User: The target is a TPR repeat-containing protein from Cyanophyceae, and the binder is a nanobody. Residues are numbered sequentially along each chain as shown.
Target sequence: MAINEYTTAIAINPELAEAYSNRGIIYKAQGKLDLALADYNRALRLNPNYTEGYNNRGFLYGEQGKIDLAEADFNRALELNPNYANAYVGLGLVQMELKNTEAARTHLQKAQELSIAQGNTTLATKVANILQELP
Starting nanobody sequence: QVQLVESGGGLVQAGGSLRLSCTASGRTDSIVFYAWFRQAPGKEREFLATVTASSGNTYYMDSVKGRFTISRDKGKNTVYLQMDSLKPEDTAVYYCTAQLSLWAQVDYWGQGTQVTVSS

Structure prediction before any mutation:
């Protein structure tokens, strides 16, 4: 949908980290995980302090089952922005994969608190659904 | 890939009921959550209710709890929103959504169905 817009933006300014990261999101949604990873890596080379880039690569690593790499990226995102609600969702999912239910609950409750405070209804809904599925 | 098609919208008097349907096609076995959202003219999208595909567990926003019921027909890949005690404030376009992975960052959305509640 928006891939042509980001590719055009990159052609105009090949140092625009956000455009690569956003194109990576679309590639991931299409199941093109190698292309998504390449775009996230390029975004992070261009801007090593790009919170959203680490978060997005974390979710990609999670999709790939590379849980240790996902955790590292989410922690890096939270070092850059401790209120980045999506990264707490990611850490919650990491802990679920590791069978650490109470740690997962703690992270997801933090994500829920932040999502509500930030008016992010979509994320709050996702978190509520996941919390309901925890033992 | 998943496609979602809503139906069942229309005009209804206040106090009445409608049942919305959402039929999923494509990679439906991968869907982890279904949800309903709505958007009234000039307002932001509002989450309403969700159901977990595997467990059937549901969650409702307080604004619709007790009036709306989300449910599934497992055999038809169809999700329903039963809307009772409708108010003019429920007038909106209603959207069905699906999420294919806990790691997904983009949901699939239907095109929406209009519900108009007359006073």
């Amino acid at each position: 949908m928006a891939i042509n817009e980001y590719t055009t933006a990159i052609a105009i300014n090949p140092e625009l980290a956000e455009a690569y990261s956003n194109r990576g999101i679309i590639y991931k949604a299409q199941g093109k995980l190698d292309l998504a990873l390449a775009d996230y890596n390029r975004a992070l080379r261009l801007n090593p302090n790009y919170t959203e880039g680490y978060n997005n690569r974390g979710f990609l690593y999670g999709e790939q089952g590379k849980i240790d790499l996902a955790e590292a990226d989410f922690n890096r995102a939270l070092e850059l922005n401790p209120n980045y609600a999506n990264a707490y969702v990611g850490l919650g999912l990491v802990q679920m994969e590791l069978k650490n239910t109470e740690a997962a609950r703690t992270h997801l409750q933090k994500a829920q608190e932040l999502s509500i405070a930030q008016g992010n209804t979509t994320l709050a809904t996702k978190v509520a659904n996941i919390l309901q599925e925890l033992p | 890939q998943v496609q979602l098609v809503e139906s069942g919208g229309g005009l209804v008097q206040a106090g009445g009921s409608l049942r919305l349907s959402c039929t999923a096609s494509g990679r439906t076995d991968s869907i982890v959550f279904y949800a309903w959202f709505r958007q009234a003219p000039g307002k932001e999208r509002e989450f309403l209710a969700t159901v977990t595909a595997s467990s059937g567990n549901t969650y409702y926003m307080d604004s619709v709890k007790g009036r709306f019921t989300i449910s599934r027909d497992k055999g038809k890949n169809t999700v329903y929103l039963q809307m009772d005690s409708l108010k003019p404030e429920d007038t909106a376009v209603y959207y069905c959504t699906a999420q294919l992975s806990l790691w997904a960052q983009v949901d699939y959305w239907g095109q929406g169905t209009q519900v108009t509640v007359s006073s």
Every structure here is computed, and a candidate counts as better or worse by its predicted interface score, not by any measured affinity. The first mutation is Y34T, in CDR1. Is it tolerated without loss of predicted affinity?

Advisor: Yes, and predicted affinity even improves, so Thr34 enters the working design. The contacts explain little of this. Neither Tyr34 nor Thr34 steadily touches the target. Elsewhere, the side chain of binder Tyr108 gains a hydrogen bond to the backbone of target Ala29, while binder Thr50 loses its hydrogen bond to target Asn129. The benefit may come from a small resettling of the binder, but that is a guess.

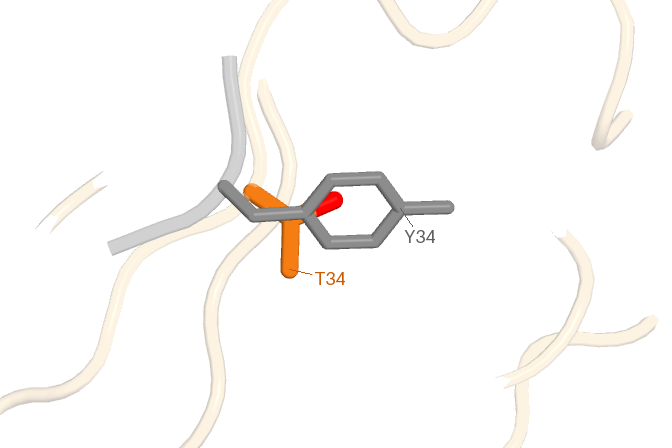
Close-up of Y34T, with the old side chain in gray and the new one in orange; target residues would be blue, but none lies close enough to be drawn. In every panel, a dashed line is a polar contact in that particular model; the description keeps to bonds found in a majority of the models.

User: In CDR3, Leu102 packs against target Leu93 and Ile130. Would L102Y help or hurt the predicted interaction with the target?

Advisor: Hurt, according to the prediction, so Leu102 stays. Tyr102 still packs on Leu93 and Ile130, and its backbone hydrogen-bonds to target Lys126. Binder Thr50 and Ser54 also pick up hydrogen bonds, to Asn129 and Glu133. The contact list therefore looks richer, yet the candidate ranks worse. A plausible reason is that the larger, partly polar tyrosine suits this greasy spot less well than compact leucine.

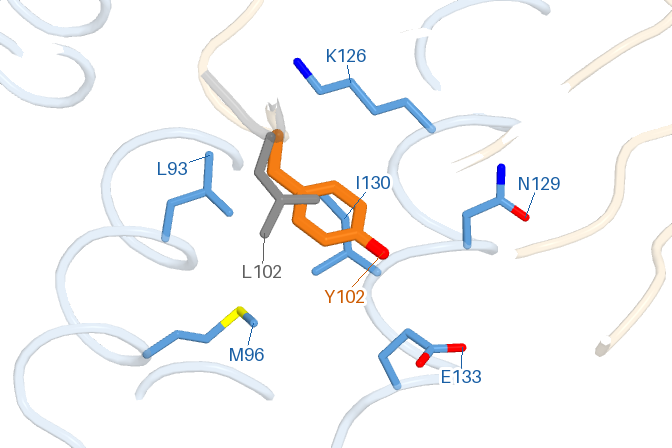
Close-up of L102Y beside target residues Leu93, Met96, Lys126, Asn129, Ile130 and Glu133.

User: Next to it is Trp103. A colleague thinks the W103M variant is predicted to bind more poorly than the working design. Is that true?

Advisor: Yes, your colleague is right, and the predicted drop is large. The mutation is dropped. Trp103 sits among target Phe59, Gly62, Glu63, Phe74, Leu93 and Val94. Its side chain hydrogen-bonds to the backbone of Gly62, and its own backbone bonds to Lys28. With Met103, the model no longer places the residue with any confidence. Methionine is hydrophobic too, but it lacks the broad aromatic ring and the polar N–H of tryptophan, which probably matters here.

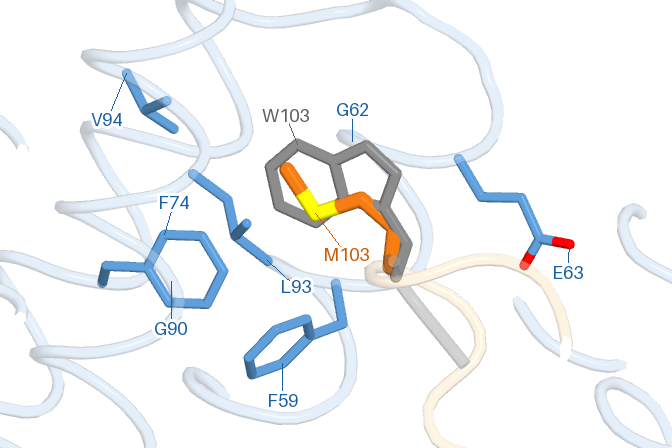
Close-up of W103M in its surroundings of target Phe59, Gly62, Glu63, Phe74, Gly90, Leu93 and Val94.

User: Binder Ser101 hydrogen-bonds to target Glu63. After S101Y, is the binder expected to attach better than before?

Advisor: No, it is expected to attach far less well, and Ser101 is kept. Tyr101 preserves the hydrogen bond to Glu63 and adds packing against it, and Thr50 regains its bond to Asn129. The losses lie elsewhere: Tyr59 no longer packs on Ala128, the backbone of Ala104 lets go of Lys126, and Tyr108 loses its bond to the backbone of Ala29. The likely reading is that the bulk of tyrosine disturbs its neighbors more than its own contacts repay.

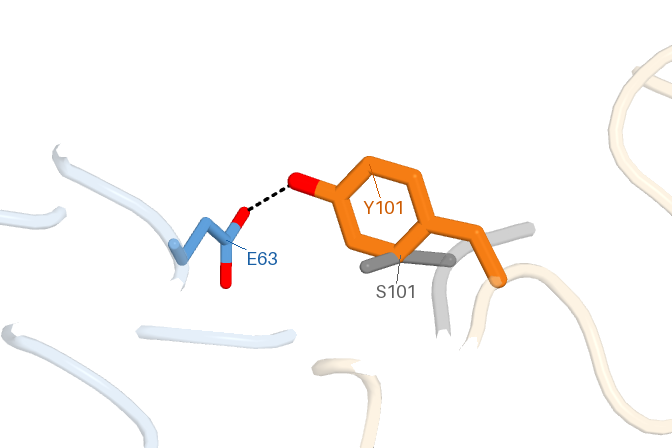
Close-up of S101Y near target Glu63.

User: Moving to CDR2, Asn57 hydrogen-bonds to target Glu133. Does N57W damage the predicted interface?

Advisor: Yes, binding is predicted to suffer, and Asn57 remains. Trp57 packs on Ala128, Asn129 and Gln132 and hydrogen-bonds to Gln132, but the bond to Glu133 is gone. Thr52 also stops packing on Glu133, although Thr50 regains its bond to Asn129. More surface is covered, yet the candidate ranks worse. One inference is that a small polar partner for the negatively charged Glu133 is worth more here than added aromatic bulk.

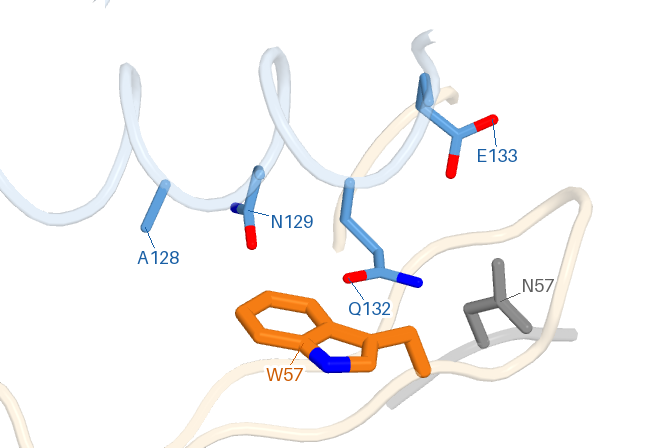
Close-up of N57W with target Ala128, Asn129, Gln132 and Glu133.

User: Back at position 102, assume L102I were introduced. Is binding predicted to drop?

Advisor: No, it is predicted to stay level. With no gain to bank, the working design keeps Leu102. Ile102 still packs on target Leu93 but no longer on Ile130, while binder Tyr59 adds packing on Gln132. Isoleucine and leucine are similar in size and equally greasy, which fits the near tie.

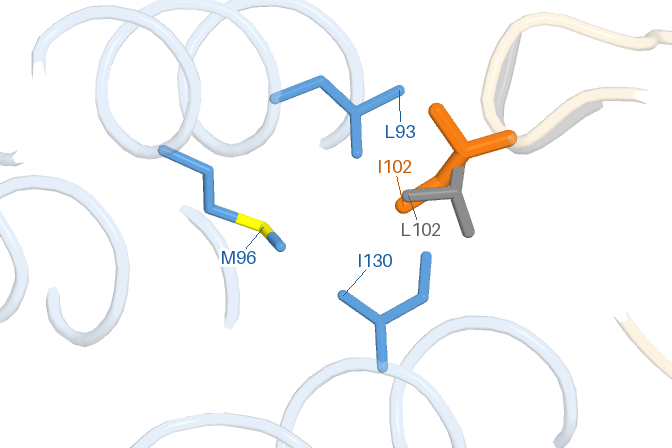
Close-up of L102I and the target side chains of Leu93, Met96 and Ile130.

User: Ser55, in CDR2, also hydrogen-bonds to target Glu133. Is S55Y tolerated without loss of predicted affinity?

Advisor: No, some predicted affinity is lost, so the serine stays. Tyr55 makes only slight contact with Glu133 and no longer hydrogen-bonds to it. Neighboring Ser54 takes up a bond to Glu133, Thr50 bonds to Asn129 and Asn57 packs on Gln132, while Tyr108 loses its bond to the backbone of Ala29. These replacements do not make up the difference in the prediction. Tyrosine carries a hydroxyl group as serine does, so its much greater size is the likelier problem.

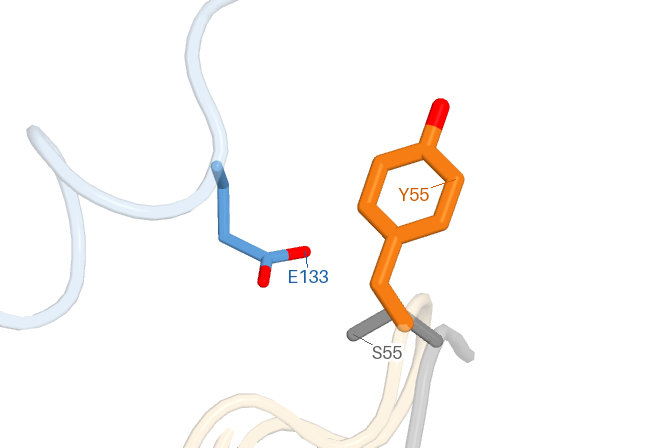
Close-up of S55Y facing target Glu133.

User: Gln99, in CDR3, packs on target Lys126. Would Q99P help or hurt the predicted interaction?

Advisor: Hurt, and by a large margin, so Gln99 is retained. Pro99 has no steady contact with the target, and Tyr59 stops packing on Ala128. Thr50 does gain a bond to Asn129, and Val106 packs on Ala29, but the candidate still falls far behind. Proline stiffens the backbone, so it may prevent CDR3 from taking the shape it needs. The contacts alone cannot prove that.

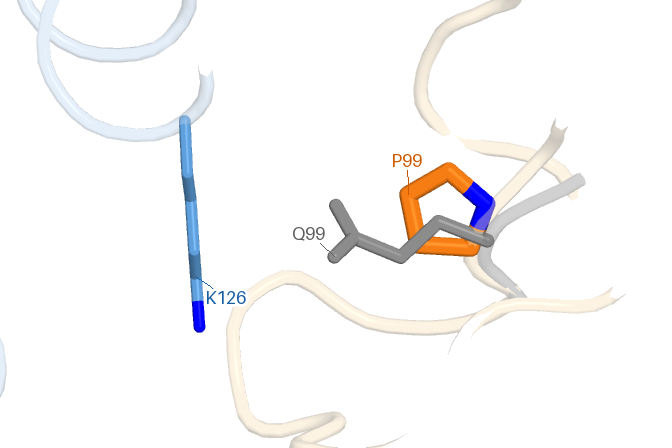
Close-up of Q99P near target Lys126.

User: At position 55 again, my colleague expects the S55I variant to be a poorer predicted binder than the working design. Do you agree?

Advisor: Yes, your colleague is right; it ranks worse, and Ser55 stays. Ile55 barely meets Glu133 and cannot hydrogen-bond through its side chain. Asn57 swaps its own bond to Glu133 for packing on Gln132, and Tyr59 leaves Ala128. New bonds from Ser54 to Glu133 and from Thr50 to Asn129 do not rescue the prediction. A greasy side chain is probably a poor match for a charged glutamate.

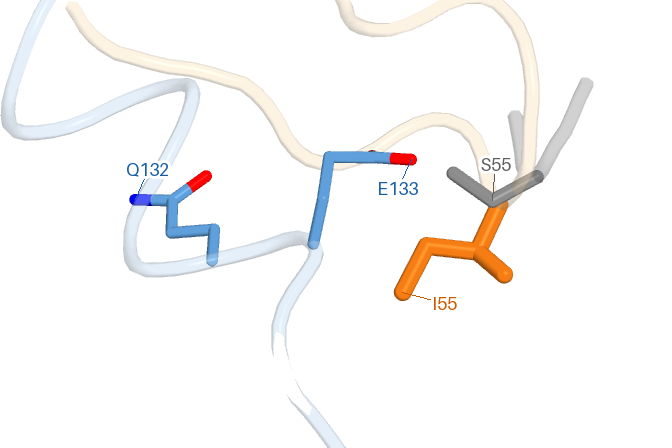
Close-up of S55I with target Gln132 and Glu133.

User: Now S101G, which removes the side chain that bonds to target Glu63. Does the binder attach better than before in the prediction?

Advisor: Yes, it is predicted to attach better, and Gly101 joins Thr34 in the working design. Gly101 has no steady contact with the target, so the bond to Glu63 is lost, as is the one from the backbone of Ala104 to Lys126. In return, binder Asp107 forms a salt bridge with Lys126, and Thr50 bonds to Asn129. Glycine is small and flexible, which may let CDR3 settle into this arrangement.

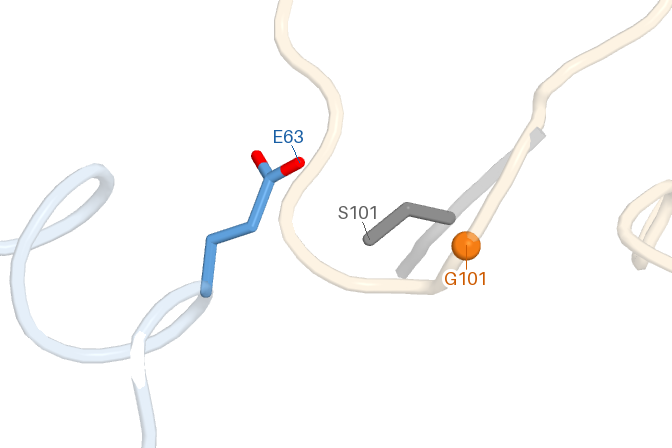
Close-up of S101G near target Glu63.

User: Thr52, in CDR2, both packs on and hydrogen-bonds to target Glu133. Does T52A damage the predicted interface?

Advisor: No, it likely benefits binding, and Ala52 is carried forward. Ala52 gives up the hydrogen bond and hardly touches Glu133, while binder Phe33 now packs on that residue. The contacts only partly account for the gain. Perhaps the smaller side chain makes room for a better fit, with Ser55 and Asn57 still available to bond with Glu133.

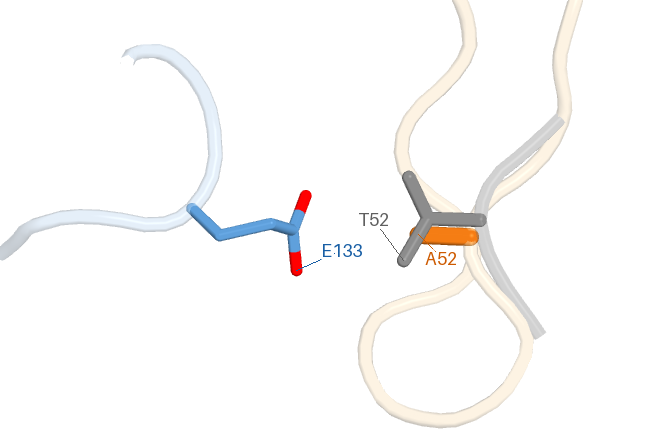
Close-up of T52A beside target Glu133.

User: In this working design, Leu102 packs on target Leu93. Assume L102R were introduced. Is binding predicted to drop?

Advisor: Yes, it is predicted to drop, so leucine stays. Arg102 only grazes Leu93 and Met96, and Phe33 loses its packing on Ile130. A long, positively charged side chain is probably ill suited to a spot lined by hydrophobic residues.

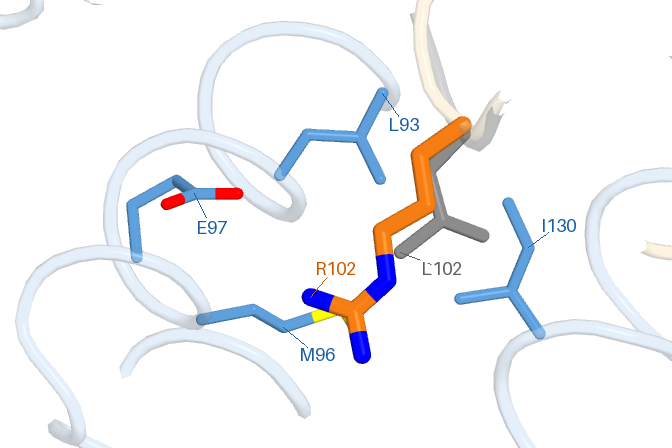
Close-up of L102R among target Leu93, Met96, Glu97 and Ile130.

User: What about a smaller polar residue there? Is L102N tolerated without loss of predicted affinity?

Advisor: No, predicted affinity is lost, and Leu102 is kept again. Asn102 still packs on Leu93, and Ala52 now packs on Glu133, but Phe33 again drops its packing on Ile130. Asparagine is uncharged, so charge cannot be the whole objection at this position. Its polarity is the likelier fault.

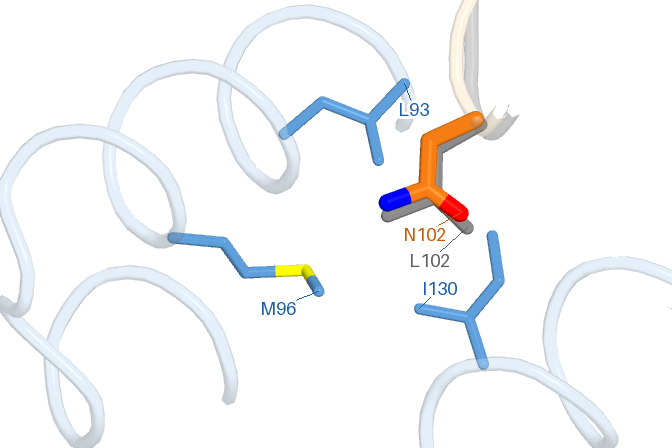
Close-up of L102N with target Leu93, Met96 and Ile130.

User: T34Y would restore the original tyrosine in CDR1. Would it help or hurt the predicted interaction now?

Advisor: Neither, really; the two rank about the same, and the working design keeps Thr34. Neither residue steadily touches the target, and no other contact changes. The earlier advantage of threonine does not reappear in this background, so it may depend on the rest of the sequence.

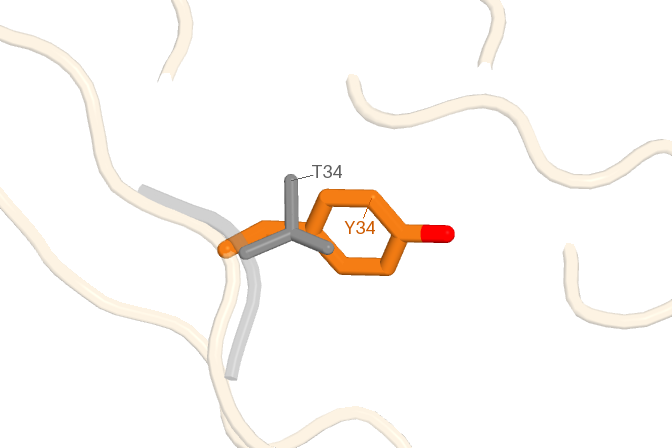
Close-up of T34Y, where no target residue is near enough to be drawn.

User: And W103S, at the CDR3 tryptophan? My colleague thinks it is predicted to bind more poorly than the working design.

Advisor: Your colleague is right, and the predicted loss is large, so Trp103 stays. The model cannot place Ser103 with confidence, and the contacts of the tryptophan with its surroundings have no dependable replacement. Serine is small and polar, so it probably cannot fill the space that a large aromatic ring occupies.

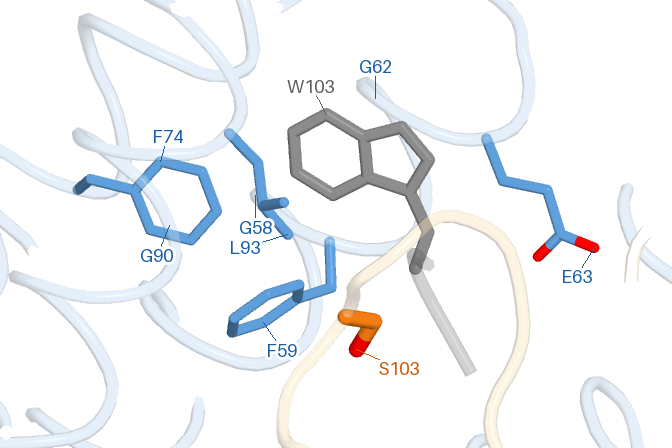
Close-up of W103S with target Gly58, Phe59, Gly62, Glu63, Phe74, Gly90 and Leu93.

User: Which design ends up best overall, and how does it differ from the start?

Advisor: The best is the working design carrying Y34T, S101G and T52A, which ranks far better than the start in the predictions.
Final nanobody sequence: QVQLVESGGGLVQAGGSLRLSCTASGRTDSIVFTAWFRQAPGKEREFLATVAASSGNTYYMDSVKGRFTISRDKGKNTVYLQMDSLKPEDTAVYYCTAQLGLWAQVDYWGQGTQVTVSS

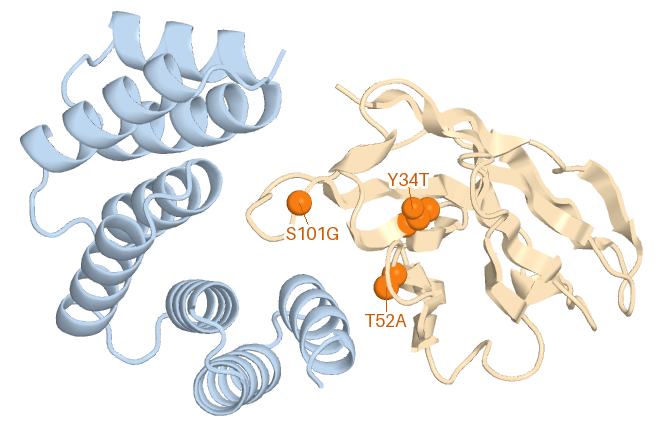
The whole final complex, with the target in pale blue, the binder in pale orange, and the side chains at positions 34, 52 and 101 as orange spheres.

User: What, then, does this target want from a binder?

Advisor: The predictions favor a large aromatic anchor at binder position 103. Trp103 reaches Phe59, Gly62, Glu63, Phe74, Leu93 and Val94, and both methionine and serine there are predicted to cost a great deal. Beside it, position 102 favors a compact greasy side chain against Leu93. Leucine and isoleucine rank alike, while tyrosine, arginine and asparagine all rank worse.

Position 101 favors very little side chain: glycine ranks above serine, and tyrosine far below it, even though both serine and tyrosine bond to Glu63. At position 99, proline is best avoided.

Around the negatively charged Glu133, the predictions favor small polar residues at two CDR2 positions, Ser55 and Asn57. Tyrosine or isoleucine at 55, and tryptophan at 57, rank worse. That does not mean every possible bond to Glu133 is worth keeping, since alanine beats threonine at position 52. Position 34 is uncertain: threonine wins in the first background and only ties in the later one.

Phe33, Phe47, Thr50, Tyr59, Gln105, Val106 and Tyr108 also touch the target in the final model, but no mutation tests them, so their importance is inferred from contacts alone. The broader caution is that added contacts do not guarantee a better prediction. Several bulky candidates gain them and still rank lower.